# Recognizing a DUF2958 domain with a helical minibinder

A surface that mixes charged and greasy groups poses a chemical problem: a partner must cover the hydrocarbon while compensating any polar atoms it takes away from water. The DUF2958 domain-containing protein from Campylobacterota presented such a site, with acidic, aromatic and aliphatic side chains spread over strands and loops.

Target sequence: MSKLIPQTLRSNIPDLCETEGSTNPLCHVKLFTPDSNWTWFIIEFSKADAKTCYGYVQGMDSELGYFTLEELESIHGPLGLAIERDISFTPTPLAQIKKDEHESR

Starting binder, 87 residues: MSEEEKKKLKEFEKALEKLAKALKKGESEEELKKLMDEVVEAAKKSPEAKKEFHKQVPPIFLKAAKGPNKKFLYRLLRNGLRAVSSQ

Computed backbone of the complex, before any changes:
Amino acid sequence: MSKLIPQTLRSNIPDLCETEGSTNPLCHVKLFTPDSNWTWFIIEFSKADAKTCYGYVQGMDSELGYFTLEELESIHGPLGLAIERDISFTPTPLAQIKKDEHESR
Amino acid sequence: MSEEEKKKLKEFEKALEKLAKALKKGESEEELKKLMDEVVEAAKKSPEAKKEFHKQVPPIFLKAAKGPNKKFLYRLLRNGLRAVSSQ
């Protein structure tokens, strides 16, 4: 079982496409590289495969996209550190994430 | 599962196999849209096929979405998921 999204959080995350039609869905989980500058915000999580995520990815560019927990678990930064979950993160609207990103530049 | 449902599921799997091969070959955007429409229509024919669409299609797209057409593939995937969910 992947520890990046604890079981207690998974039930609160919408299934794939459940936020379709929303202009400002909630980001439920924040994952980040502790030794680099990549961040993944999870908006939707597949109940069918328990692997596929839809979310907002901040890296070289910032964009909405799909990714899997397996892909994230395989990523290690330049110091060999695995991706971590921000345990202080509370569900936050996507627009607020984008606003904070813009203002911190 | 009834024989009718098994036949519809096989039709879905055949359509999906064609799309998966086209994704591996890097076929045109027009061909990929056409094949996705076929997969969506097959999936709508039975509850079991819809379930398999949600389970199988996203991983196939994610394996394919590693190159310059990633944004197109994500949009195609999301449109397909929407279409299967709409009656």

All structures and outcomes here were computed and remain unverified by experiment. Each candidate was made by mutating the incumbent, the best binder so far, and was compared with it.

## Candidate 1: P58Q

The model suggested that P58Q lowered affinity. Glutamine put a flexible amide in place of a rigid ring in the binder's third helix. Neither this candidate nor the starting binder could be placed reliably on the target, so contacts offered no explanation.

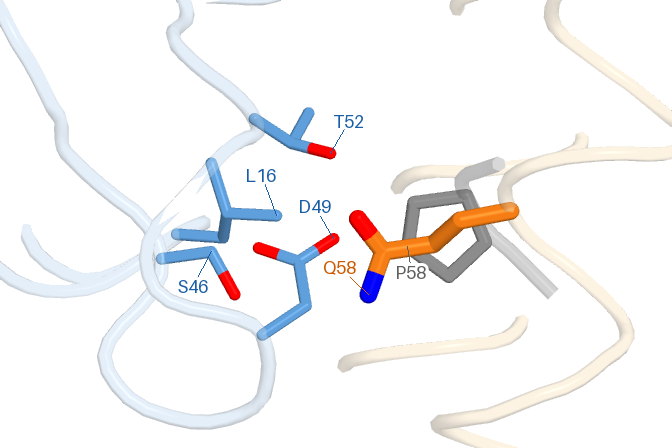
P58Q near target Leu16, Ser46, Asp49 and Thr52, with the old side chain gray, the new one orange and target residues blue. These views use one predicted model apiece and draw its polar contacts as dashes; the text follows the consensus of the predictions, so the two can differ.

## Candidate 2: L77W

L77W was flagged for a possible loss of affinity. A large indole in the fourth helix offered more surface to bury than leucine, but the binding mode remained uncertain.

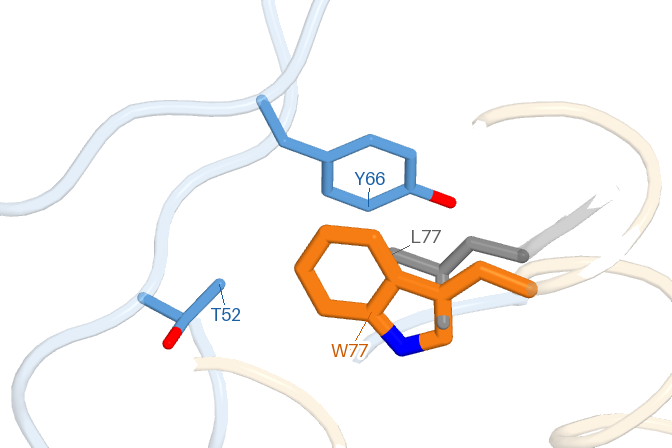
L77W near target Thr52 and Tyr66.

## Candidate 3: R78F

With the incumbent as the baseline, R78F lowered predicted affinity. The fourth helix traded a positive charge for an aromatic ring, with no dependable contacts before or after.

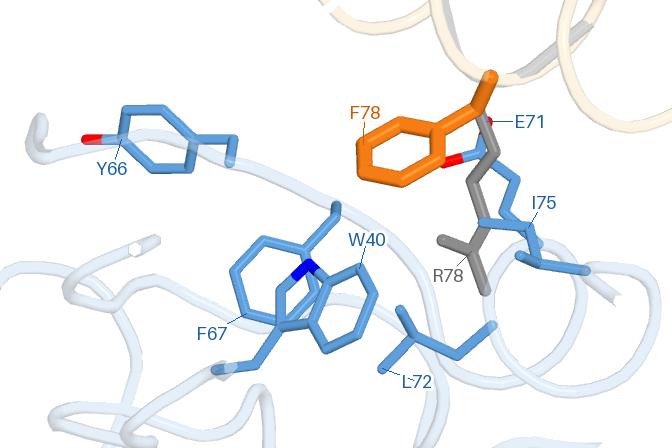
R78F, the old binder overlaid on the new pose, near target Trp40, Tyr66 and Phe67.

## Candidate 4: K71T and Y74T

The binder carrying K71T and Y74T underperformed the incumbent in modelled binding. Both fourth-helix positions became small and β-branched. Docking stayed unresolved, and neither mutation could be blamed separately.

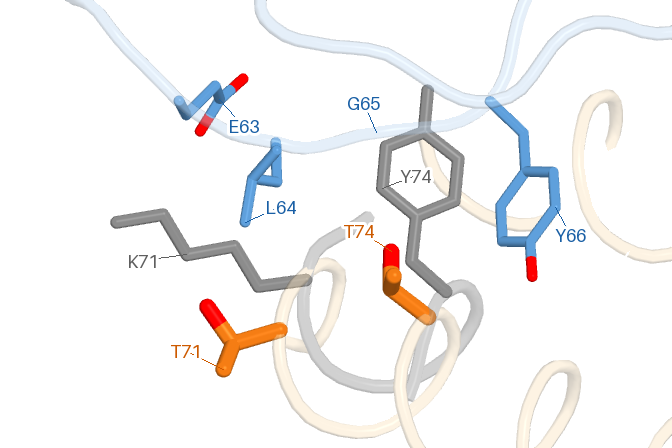
K71T and Y74T near target Glu63, Leu64, Gly65 and Tyr66.

## Candidate 5: Y74R

Were the binder to take on Y74R, the expected result would be weaker binding. A long cation replaced the phenol, and the binder still lacked a well-defined position on the target.

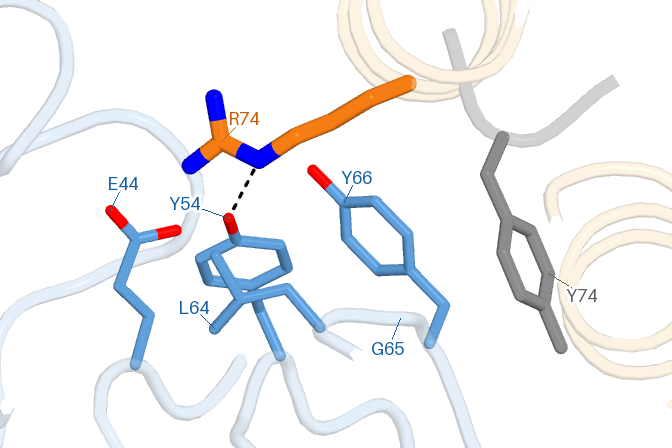
Y74R near target Glu44, Tyr54 and Tyr66.

## Candidate 6: L77K

The model suggested that L77K left affinity lower than before. It introduced charge at a hydrophobic position, but there was no trustworthy interface to interpret. The starting binder remained the incumbent.

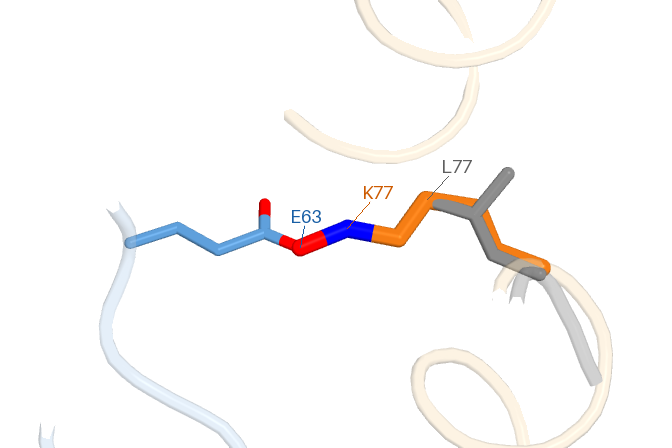
L77K, the old binder overlaid on the new pose, near target Glu63.

## Candidate 7: Y74D

Y74D was flagged for a large predicted gain in affinity. The binder now adopted a definite pose, with its Asp74 lying against target Gly65 and Tyr66 and hydrogen-bonding to the Tyr66 backbone. A short carboxylate can accept a bond from an exposed backbone NH, which plausibly fixed the fourth helix against this strand. Y74D was carried forward.

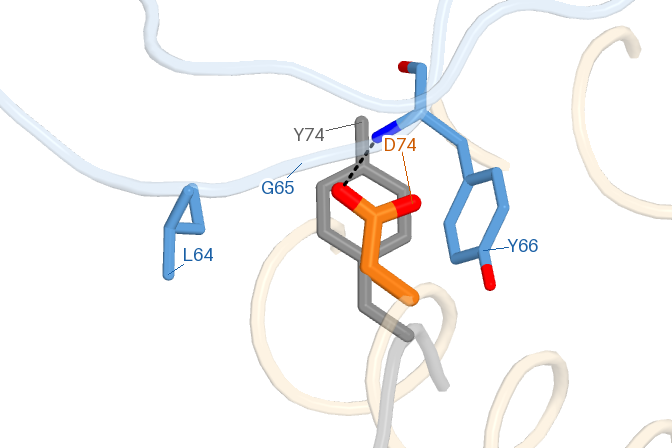
Y74D near target Leu64, Gly65 and Tyr66.

## Candidate 8: R78L

Against the new baseline, R78L sharply lowered predicted affinity. Binder Arg78 had rested on target Cys17, Tyr54 and Tyr66, forming a salt bridge with Glu44 and a hydrogen bond to Tyr66. With leucine, the pose became uncertain again. This spot probably needed arginine's combination of reach, flat surface and charged hydrogen-bond donors.

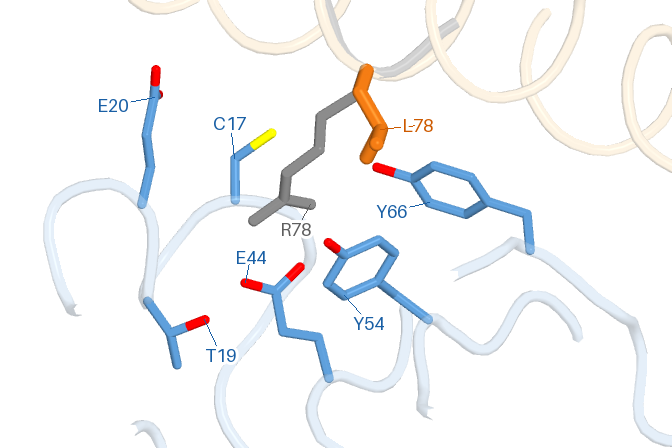
R78L, overlaid on the earlier design's pose, near target Cys17, Glu44, Tyr54 and Tyr66.

## Candidate 9: H54I

The binder carrying H54I fell short of the incumbent in computed binding. In its third helix, His54 had grazed target Ala48 and Asp49, whereas isoleucine brushed only Ala48. Binder Lys71 meanwhile gained contact with target Glu63. These small changes did not clearly explain the loss.

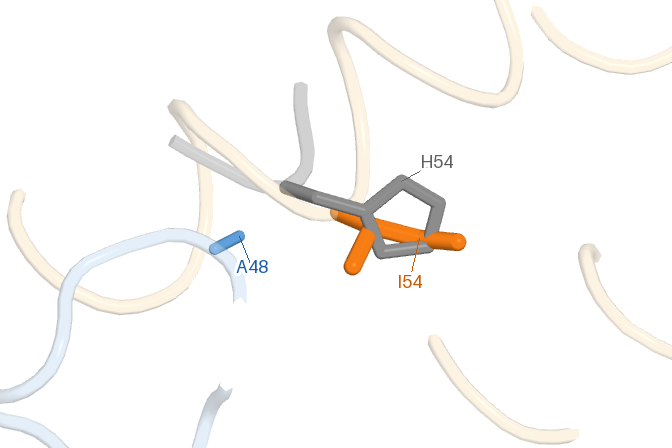
H54I near target Ala48.

## Candidate 10: P58D and R82K

Adopting P58D and R82K was expected to weaken binding greatly. Binder Pro58 had sat against target Thr52, and binder Arg82, in the fourth helix, had formed a salt bridge with target Glu20. The candidate could not be docked with confidence. A new carboxylate near target Asp49 may have been repelled, although the paired mutations left the cause open.

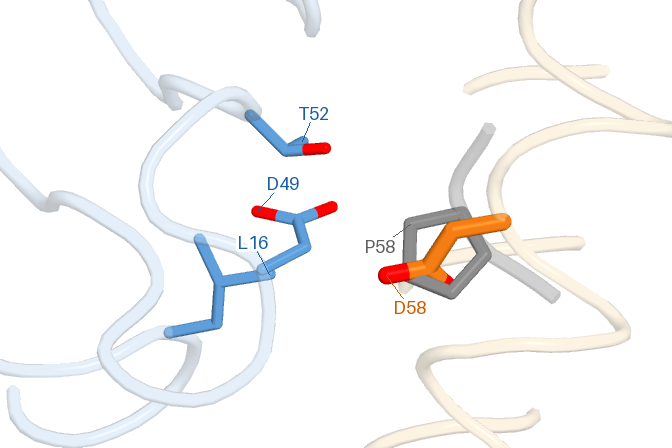
P58D near target Leu16, Asp49 and Thr52.

## Candidate 11: N69R and R82K

The model suggested that N69R with R82K raised affinity. Binder Lys82 preserved arginine's packing and salt bridge with target Glu20, while position 69, also in the fourth helix, made no lasting target contact before or after. Elsewhere, binder Pro58 gained contact with target Leu16, and binder Leu62 lost contact with target Thr52.

Neither mutation could be credited alone, and both were carried forward. The tolerance of Lys82 here pointed toward P58D as the previous candidate's liability.

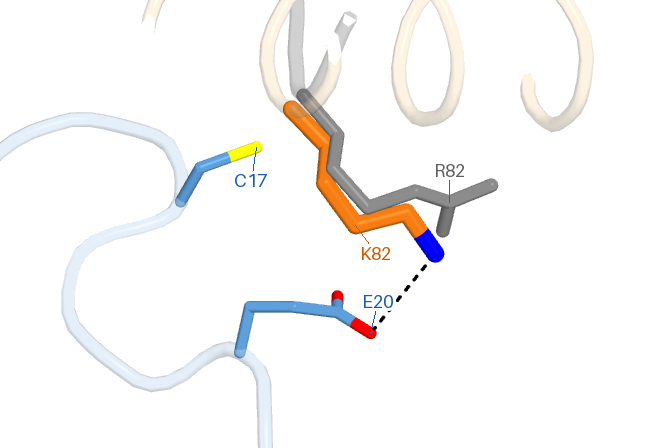
R82K near target Cys17 and Glu20.

## Candidate 12: K33E

K33E registered as roughly neutral for predicted affinity. This second-helix position had no persistent target contact with either charge, which probably explained the indifference. The incumbent kept its lysine.

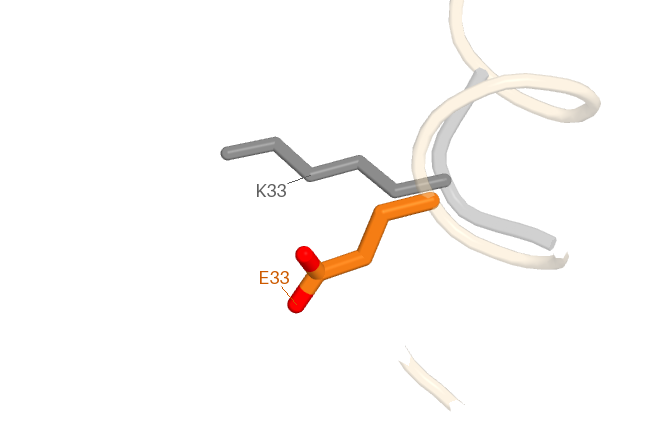
K33E, with no target residue close enough to be drawn.

## Candidate 13: P58K

Relative to the incumbent, P58K greatly lowered modelled affinity. Lysine retained proline's contacts with target Leu16 and Thr52 and added a salt bridge to Asp49, while binder Lys66 paired with target Glu71. However, binder Leu62 lost its packing against target Phe67, and binder Leu81 parted from target Leu16 and Tyr66. Surface ion pairs compete with water, and these apparently did not repay the lost hydrophobic contact.

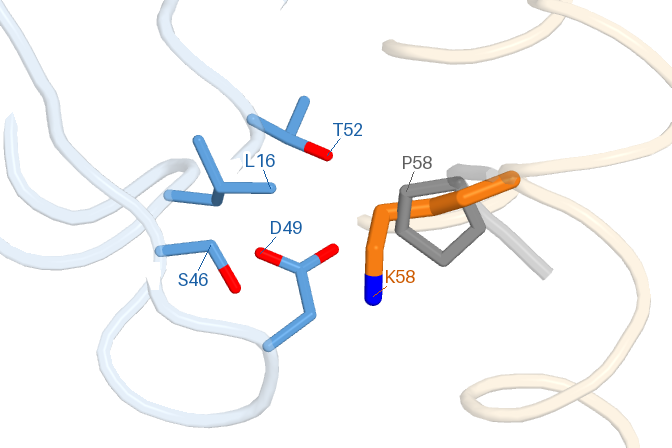
P58K near target Leu16, Ser46, Asp49 and Thr52.

## Candidate 14: D74F

D74F was flagged for a predicted loss of affinity. Phenylalanine lay against target Gly65 and Tyr66 but could not reproduce aspartate's hydrogen bond to the Tyr66 backbone. Binder Lys70 also lost its bond to that backbone, pairing instead with target Glu63. Aromatic packing seemed a poor substitute for these directional interactions.

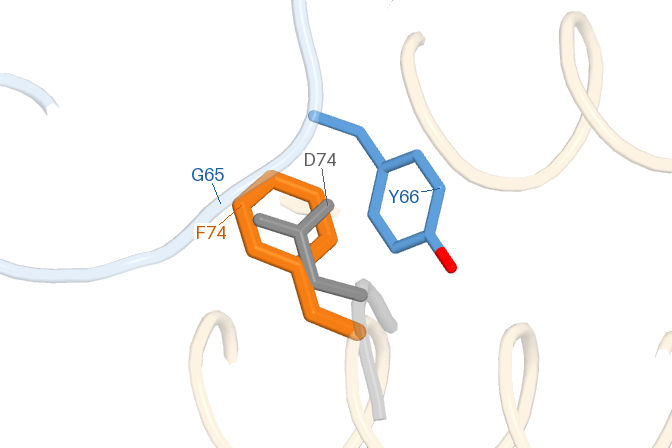
D74F near target Gly65 and Tyr66.

## Candidate 15: K71L

With K71L, the binder trailed the incumbent in predicted binding. Leucine still touched target Glu63, but lysine's salt bridge was gone. Charge complementarity therefore appeared to matter here beyond simple contact.

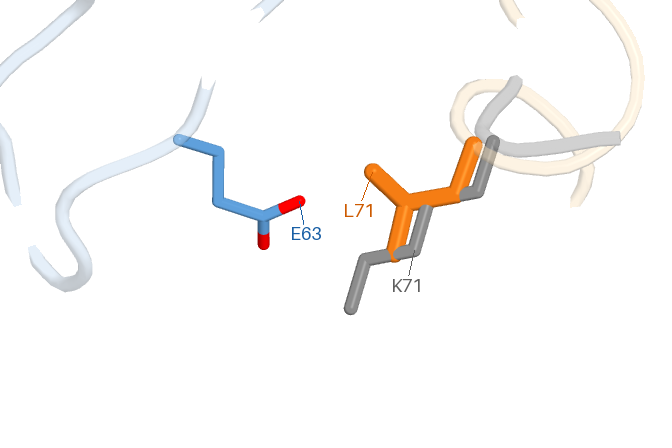
K71L near target Glu63.

## Candidate 16: L62V

Were the binder to take on L62V, the expected result would be improved binding. In the third helix, valine met the same target residues as leucine: Tyr66, Phe67 and Thr68. The shorter side chain may have fitted more comfortably against the strand, although the unchanged partners did not establish a reason. L62V was carried forward.

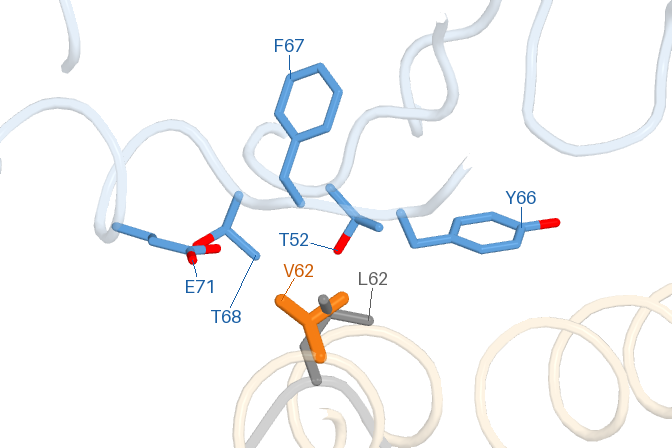
L62V near target Tyr66, Phe67 and Thr68.

## Candidate 17: D74L

The model suggested that D74L left affinity far lower. Leucine kept contact with target Tyr66 but lost both the hydrogen bond to its backbone and the contact with Gly65. Binder Lys70 also lost its backbone bond, and binder Lys71 its salt bridge to target Glu63. As with phenylalanine, removing aspartate seemed to unsettle neighboring polar interactions.

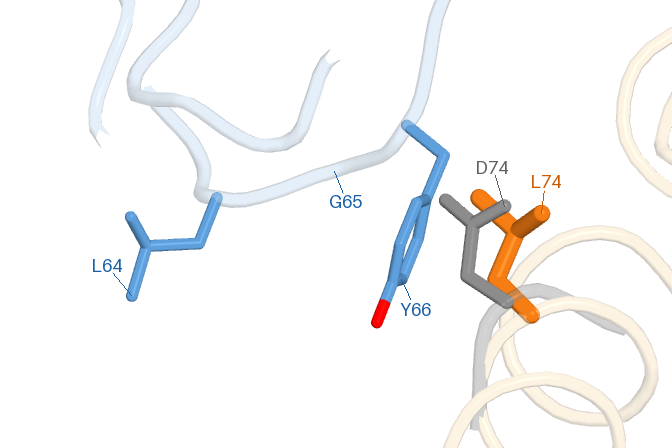
D74L near target Leu64, Gly65 and Tyr66.

## The resulting design

Candidate 16 was the best overall, carrying L62V, N69R, Y74D and R82K. It had a confidently modelled interface and far better predicted binding than the starting binder.

Final sequence: MSEEEKKKLKEFEKALEKLAKALKKGESEEELKKLMDEVVEAAKKSPEAKKEFHKQVPPIFVKAAKGPRKKFLDRLLRNGLKAVSSQ

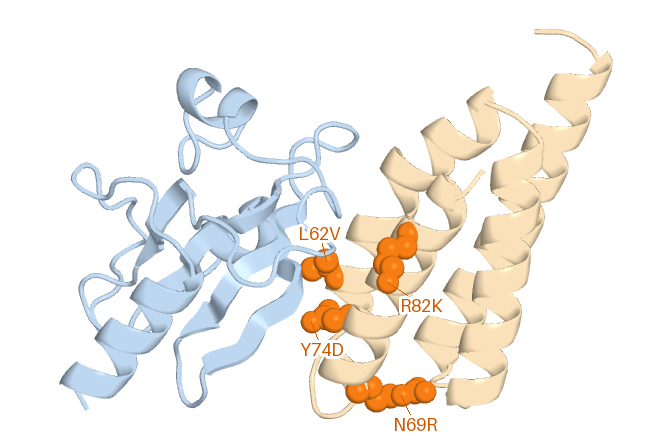
The final complex, with the target pale blue, the binder pale orange and side chains that differ from the start as orange spheres.

## What this target wants from a binder

The predictions favored a fourth helix anchored around target Tyr66. Binder Asp74 and Lys70 hydrogen-bonded to its backbone, and aspartate surpassed every alternative tried at position 74. Cations met the surrounding acids: binder Lys71 paired with target Glu63, binder Lys82 with Glu20, and binder Arg78 with both Glu20 and Glu44 while resting against target Tyr54 and Tyr66.

In the third helix, the predictions favored compact nonpolar residues, with binder Pro58 against target Leu16 and Thr52, and binder Val62 against target Tyr66, Phe67 and Thr68. Binder Leu77 and Leu81 extended the hydrophobic cover over Tyr66 from the fourth helix.

They disfavored bulky or hydrophobic replacements for binder Asp74, removal of charge at 71 or 78, polar or charged replacements for Pro58, and tryptophan or lysine at 77. Extra salt bridges were poor bargains when they came at the cost of packing or backbone hydrogen bonds.